# Fitting a helical minibinder to a chagasin family inhibitor

How can a pair of helices cover a surface that mixes greasy side chains with charged ones? That is the problem posed by this site on the chagasin family peptidase inhibitor I42 from Calidithermus. Its loops expose a tryptophan and an isoleucine, a short helical turn offers a proline and two threonines, and its strands set arginines and an aspartate among hydrophobic residues.

Target sequence, possibly one domain of the protein: MSKVLTDADHDREVELRPGEELELRLKENPTTGYRWSLEAPDPALLQLLEDDFALAPGGAIGAGGERIFRFRAQAPGQLTLRLRHWQAWSGESSVERHFRLHLRVA

Starting minibinder, 85 residues: MWSYLEKLLKDEGLTERQKRAIRIYIREMEEHLKARKQVLDKYEEVLASAPEGEREELEEERREFRRKTRKTSEEMEEEFERQMQ

Predicted structure:
Amino acid sequence: MSKVLTDADHDREVELRPGEELELRLKENPTTGYRWSLEAPDPALLQLLEDDFALAPGGAIGAGGERIFRFRAQAPGQLTLRLRHWQAWSGESSVERHFRLHLRVA
Amino acid sequence: MWSYLEKLLKDEGLTERQKRAIRIYIREMEEHLKARKQVLDKYEEVLASAPEGEREELEEERREFRRKTRKTSEEMEEEFERQMQ
Repeated sequence: MSKVLTDADHDREVELRPGEELELRLKENPTTGYRWSLEAPDPALLQLLEDDFALAPGGAIGAGGERIFRFRAQAPGQLTLRLRHWQAWSGESSVERHFRLHLRVA
Repeated sequence: MWSYLEKLLKDEGLTERQKRAIRIYIREMEEHLKARKQVLDKYEEVLASAPEGEREELEEERREFRRKTRKTSEEMEEEFERQMQ
């Protein structure tokens, strides 16, 4: 069982059961040097399963696609999942956007 | 392709800051170049079958894409060189 969330779900509260998967799809165009970076969550609560990029189907040439993160809830608890969209080689001043979810595993 | 830089990660003379710079550079440049190749391959595919009236605009788009992505690569290289000094 999995939930699928996107950029539009920023700052939402999300409930999961242990063993439930979460998929997060965030807009990204790596040809610009900007990528989504994940602040690693406590793996005892939430395990990262996938961090990959996929081109948008049918999109304009060069329009980019989505960075896809998949997680599995491991144990009851609460956490804030945090990501930033930046040029990692350029540092904190390049952060253009933050994303977060407030997760409750019960 | 990155074997020289990966060898440098094992060099006892590098600081942790320099090692982090190498890891970031390899990962970010790999992602950038892979995405760039996907887009350029798509331009070639589309141009091969493009109607005559659309070719000039597509070629201009490709030139601008090459220019922008080369500038991004150059910025990555310049920052990497600075951090290794």

The binder meets the target with its second and third helices. Each round makes a few changes to the running best and is compared with it. All structures here are predictions, and the binding outcomes are computed from their interfaces, not measured.

## Around the target's Trp89 and Thr31

Round 1 makes the changes I24E, H32S and E79W, and predicted affinity is far lower. On the second helix, Ile24 lies against the target's Ala88 and Trp89, while His32 hydrogen-bonds to the backbone of target Pro30 and Thr31. Their replacements only graze the surface. On the third helix, Trp79 adds a hydrogen bond to the backbone of target Trp89, apparently too little to compensate.

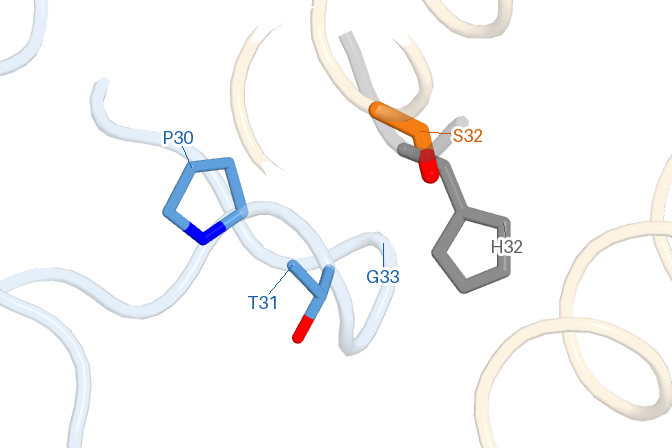
H32S beside target Pro30, Thr31 and Gly33, with the old side chain in gray, the new one in orange and target residues in blue. Each close-up shows one of several predicted models, with close polar atoms joined by dashes; a bond that most other predictions lack is treated as absent in the text.

Round 2 pairs I24F with E28F. Predicted affinity is lower. The binder's Glu28 forms a salt bridge with target Arg35 and also leans on target Ala88 and Trp89. Phe28 still reaches the arginine and tryptophan but cannot pair charges, and Phe24 finds no lasting contact. Extra aromatic surface seems a poor trade for the original fit.

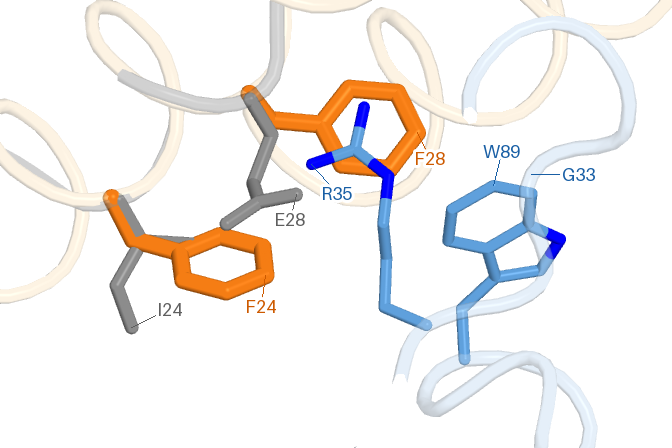
E28F and I24F near target Gly33, Arg35 and Trp89, with the old binder laid onto the new pose.

With E28Y and M76F in round 3, predicted affinity is much lower. Tyr28 touches target Arg35, but the salt bridge to that arginine now comes from binder Glu31. On the third helix, Phe76 keeps methionine's contact with target Trp89 and adds target Gly33. Losing Glu28 may again be costly, although the two changes cannot be separated.

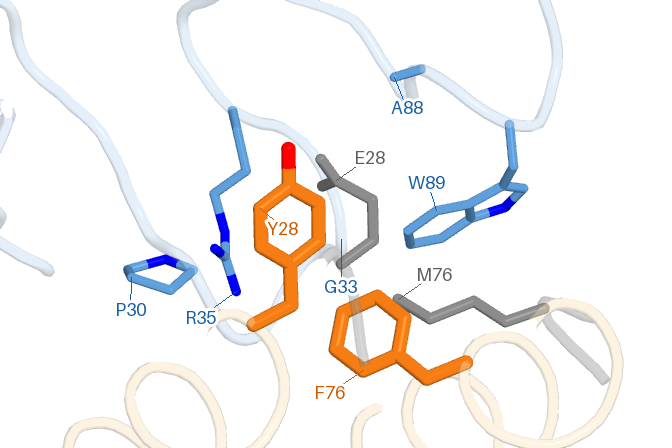
E28Y and M76F with target Gly33, Arg35, Ala88 and Trp89.

Round 4 brings Y43I and F65N, which give lower predicted affinity. Ile43 meets target Ile61, as the tyrosine does. Phe65, however, rests against target Thr31, which the smaller, polar Asn65 hardly reaches. The binder's Val39 and Lys42 also lose touch with the target's Ile61–Gly62 loop, suggesting that this end of the interface loosens.

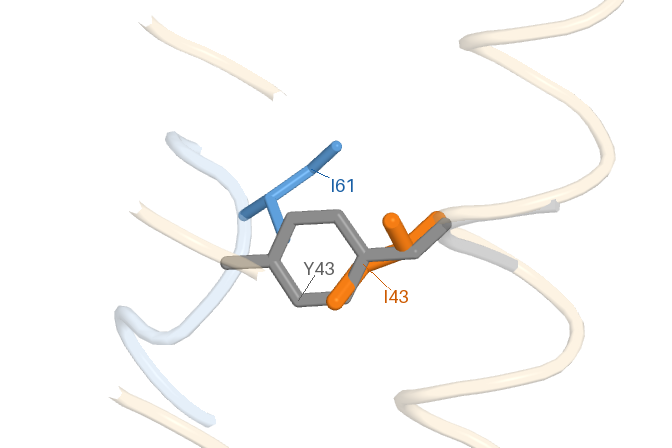
Y43I beside target Ile61, with the old binder laid onto the new pose.

Round 5 combines T69S, T72Q and M76W; predicted affinity is far lower. Ser69 gives up threonine's contact with target Thr31, and position 72 stays at the margin. Trp76 touches target Gly33 and Trp89, while binder His32 comes away from target Pro30 and Thr31. Perhaps the bulky indole shifts how the helices sit.

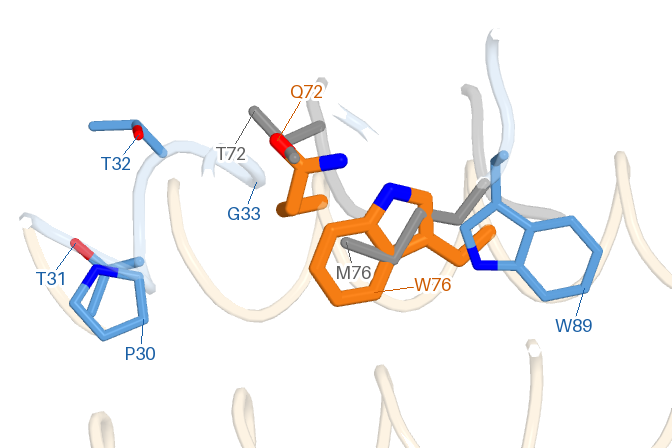
M76W and T72Q with target Thr31, Thr32, Gly33 and Trp89.

In round 6, E75F and M76L leave predicted affinity much lower. Both original residues lie against target Trp89. Leu76 still does, but Phe75 has no stable partner, and binder His32 loses its hydrogen bonds to the target backbone. Flexible, unbranched methionine may mould to the tryptophan better than leucine or a ring can.

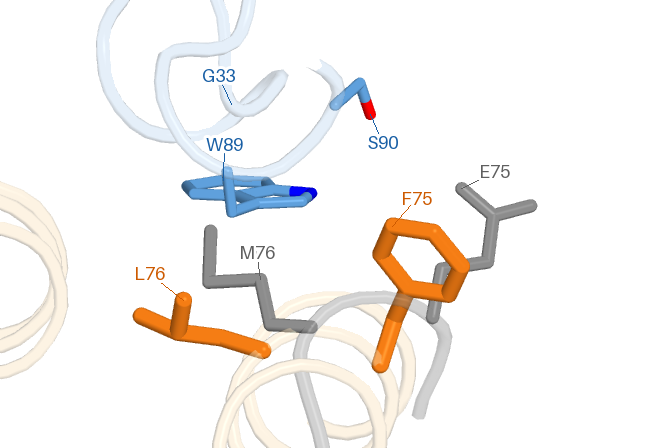
M76L and E75F near target Gly33, Trp89 and Ser90.

## The second helix along the target's strands

Round 7 introduces R36Q, Q38M and V39F. Predicted affinity is essentially unchanged. Position 36 remains peripheral, and Met38 reaches target Phe53 as well as Leu55. Where Val39 touches target Gly62, Phe39 spreads across a patch including target Thr31, Phe53, Leu55 and Ile61. Binder His32 again loses its hydrogen bonds, while binder Thr72 gains one. Broader contact does not guarantee a gain, and the starting design remains the running best.

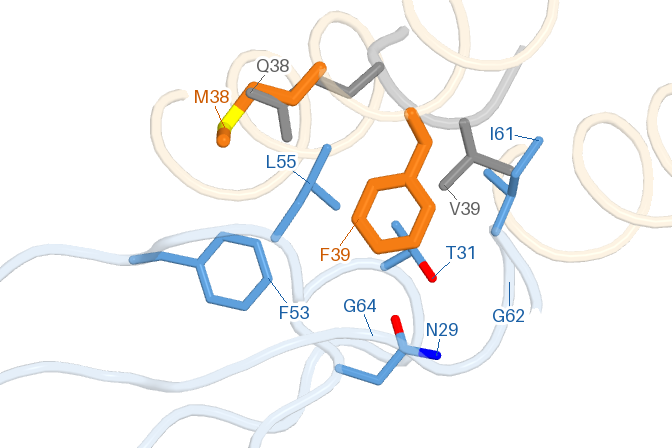
V39F and Q38M with target Thr31, Phe53, Leu55, Ile61 and Gly62.

Round 8 tries E28D, E31K and K42V, and predicted affinity is far lower. The binder's Glu28 and Glu31 pair with target Arg35 and Arg67 respectively, and its Lys42 lies along target Ile61. None of the replacements holds a contact, and the binder sits in a different pose. Shortening one acid and reversing the other's charge plausibly removes what aligns the helix with the arginines.

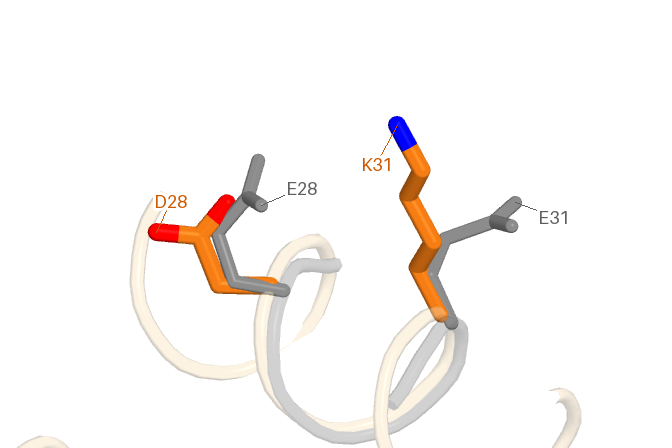
E28D and E31K, with the old binder laid onto the new pose and no target residue close enough to draw.

After E31L, Q38H and E79D in round 9, predicted affinity is much lower. Binder Leu31 still touches target Arg35 but cannot form glutamate's salt bridge to target Arg67. His38 and Asp79 retain their respective partners, target Leu55 and Trp89. The missing charge pair is therefore the likeliest cause, though it is not tested alone.

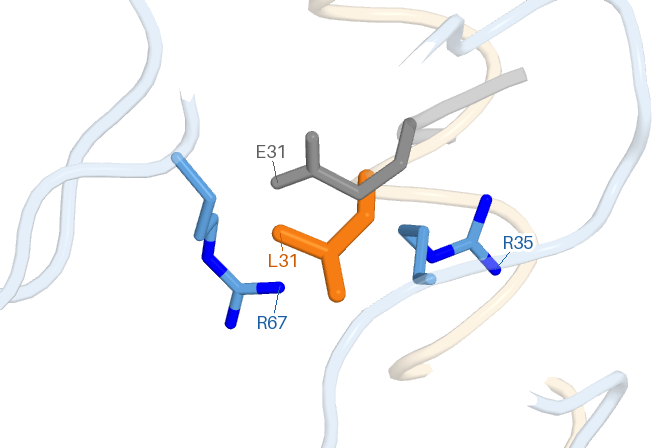
E31L with target Arg35 and Arg67.

## The target's Pro30–Thr31 turn

Round 10 makes H32F and V39S. Predicted affinity is higher, and both changes enter the running best. Phe32 gives up histidine's hydrogen bonds but stays against target Thr31, whose methyl group may suit a nonpolar ring. Ser39 only brushes the target loop that valine touched, while binder Phe65 gains contact with Gly62 in that loop. Because polar groups must shed water to pair, the lost hydrogen bonds may have been worth little. Neither change can claim the gain alone.

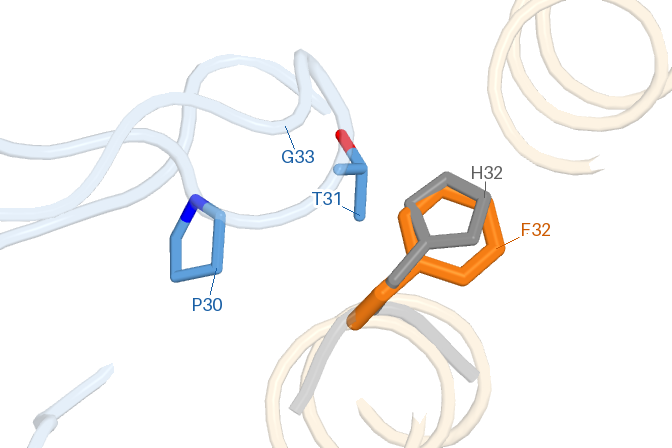
H32F beside target Pro30, Thr31 and Gly33.

Round 11 applies F32H, S39V and R62Q, giving lower predicted affinity. His32 recovers its hydrogen bonds and Val39 returns to target Gly62, which binder Phe65 no longer reaches. Binder position 62 has no persistent contact as either arginine or glutamine. This near reversal supports the value of Phe32 and Ser39 as a pair.

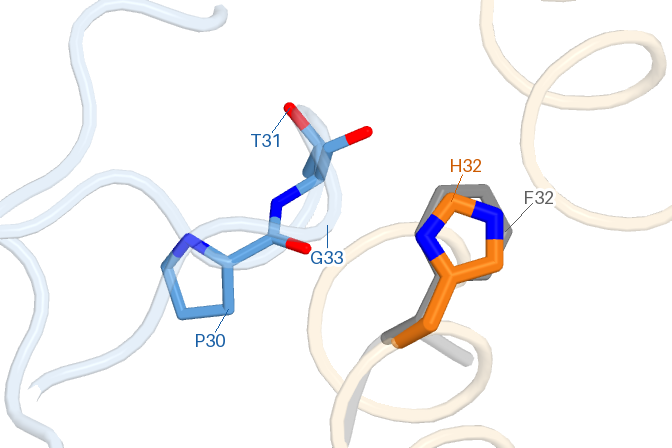
F32H beside target Pro30, Thr31 and Gly33.

For R27K, F65R and M76V in round 12, predicted affinity is far lower. Arg27 already sits near the like charge of target Arg35, and Lys27 approaches target Arg67 too. Arg65 scarcely meets target Thr31 and Gly62, which the phenyl ring covers. Val76 still touches target Trp89, but binder Glu75 and Gln83 lose hold of it. Repulsion and looser packing could both contribute.

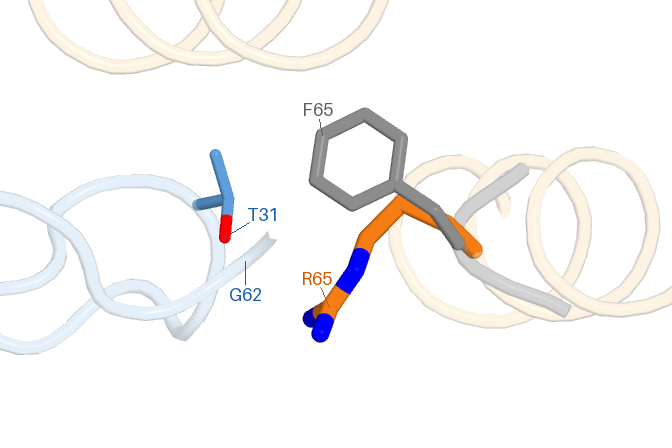
F65R near target Thr31 and Gly62.

Round 13 couples I24L with A35D, and predicted affinity comes out much lower. Leu24 preserves the contacts with target Ala88 and Trp89. Binder Asp35, like alanine, sits against target Pro30 and Phe53, and it even gains a salt bridge to target Arg67. However, it puts a charge on a hydrophobic patch, close to the binder's own Glu28, which may cost more than the bridge repays.

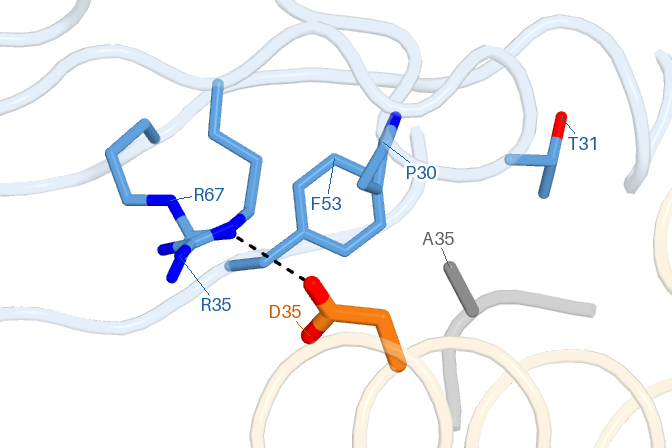
A35D among target Pro30, Thr31, Arg35, Phe53 and Arg67.

In round 14, A35V, Y43F and E74K give higher predicted affinity, and all three are carried forward. Binder Val35 keeps target Pro30 and Phe53 and extends to target Thr31. Phe43 meets target Ile61 as tyrosine did, and position 74 has no regular target contact before or after. A snugger nonpolar fit at position 35 is the most direct explanation, although it remains an inference.

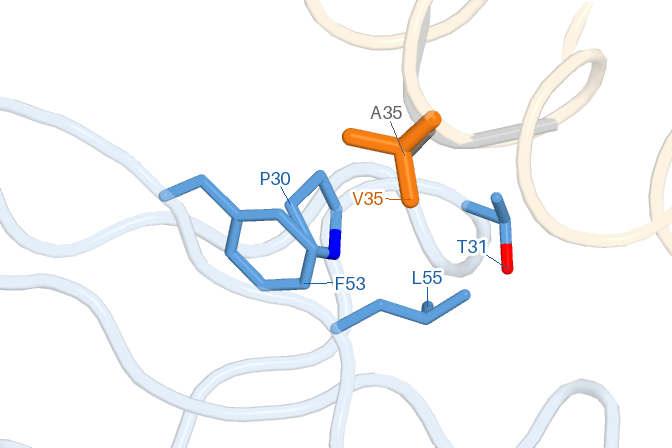
A35V with target Pro30, Thr31, Phe53 and Leu55.

## The target's charged patch and flanking loops

Round 15 tests E31R and F43Y: predicted affinity is far lower. Binder Arg31 finds new partners, including a salt bridge with target Asp51, but replaces an attraction to target Arg67 with a like charge. Binder Ile24 also leaves target Ala88 and Trp89, whereas Tyr43 keeps target Ile61. As in rounds 8 and 9, the acid at binder position 31 appears hard to replace.

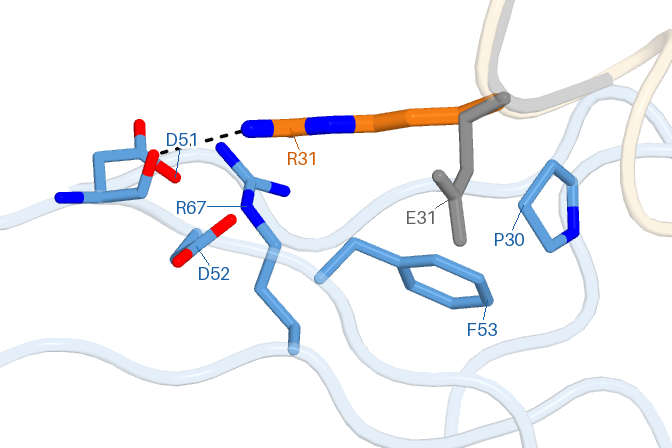
E31R with target Pro30, Asp51, Asp52, Phe53 and Arg67, with the old binder laid onto the new pose.

With K42T and E75H in round 16, predicted affinity is lower. Thr42 maintains the contact with target Ile61, and His75 stays against target Trp89 while adding a hydrogen bond to it. These contacts do not explain the decline.

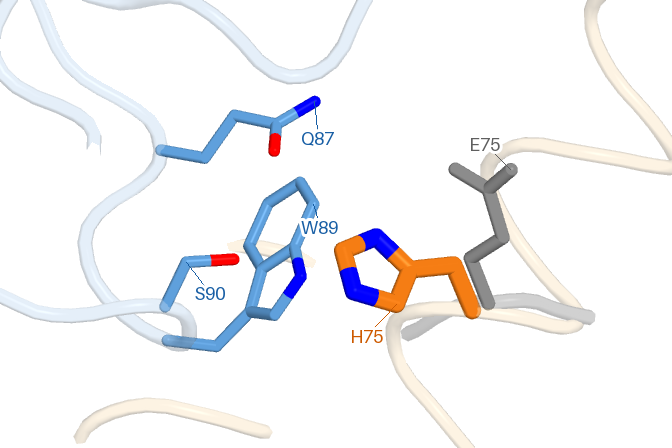
E75H beside target Gln87, Trp89 and Ser90.

Round 17 joins V35L to E75K. Predicted affinity is much lower. Binder Leu35 holds target Pro30 and Phe53 but loses valine's contact with target Thr31, so the longer side chain may fit the space poorly. Lys75 still lies on target Trp89, though its reversed charge could share the blame.

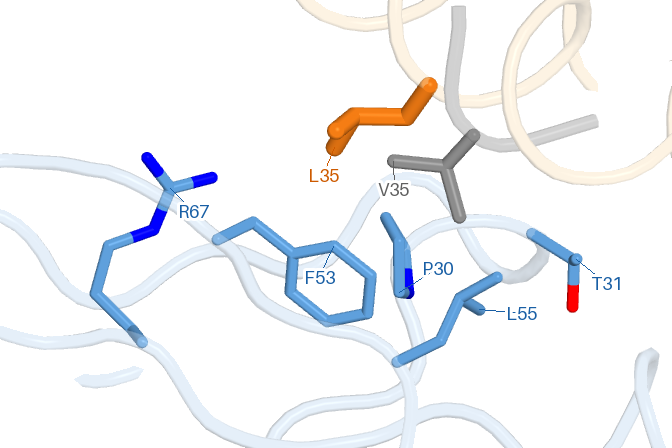
V35L with target Pro30, Thr31, Phe53, Leu55 and Arg67.

Round 18 makes E16P and F43Y, and predicted affinity stays about the same, so neither is kept. Position 16 has no settled target contact in either form, and both rings at position 43 meet target Ile61. The hydroxyl seems to matter little, which points toward A35V for the gain in round 14 and E31R for the loss in round 15.

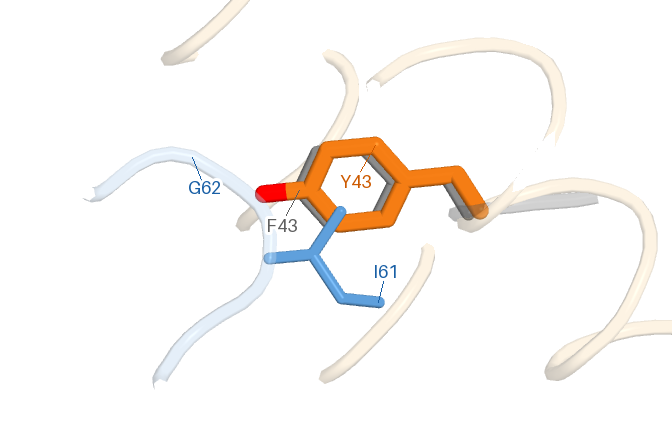
F43Y beside target Ile61 and Gly62.

## The whole interface

The overall best is the design from round 14, carrying H32F, A35V, V39S, Y43F and E74K. Its predicted affinity is far higher than that of the starting design, and its interface is modelled with confidence.

Final sequence: MWSYLEKLLKDEGLTERQKRAIRIYIREMEEFLKVRKQSLDKFEEVLASAPEGEREELEEERREFRRKTRKTSKEMEEEFERQMQ

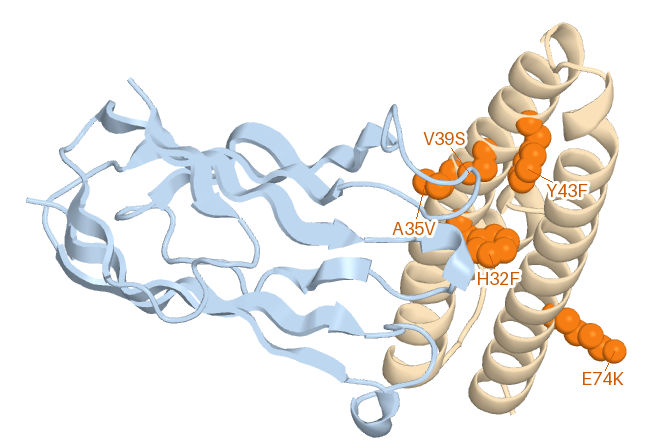
The final complex, with the target in pale blue, the binder in pale orange and the side chains that differ from the start as orange spheres.

Since every round combines changes, the preferences of single positions are inferred. The predictions favor glutamates at binder positions 28 and 31, facing target Arg35 and Arg67. Around the target's Pro30–Thr31 turn they favor closely fitted nonpolar groups: phenylalanines at binder positions 32 and 65 and a compact valine at 35, accompanied by a small serine at 39. Target Trp89 is best surrounded by the binder's Ile24, Glu28, Glu75, Met76 and Glu79. Target Ile61 suits the binder's Lys42, Val46 and either phenylalanine or tyrosine at 43.

The predictions argue against replacing either arginine-facing glutamate, putting an acid or a longer side chain at binder position 35, making 65 polar, or exchanging Met76 for a ring or a branched chain. They favor keeping the two charge pairs and refining the nonpolar fit beside them over adding bulk or hydrogen bonds for their own sake.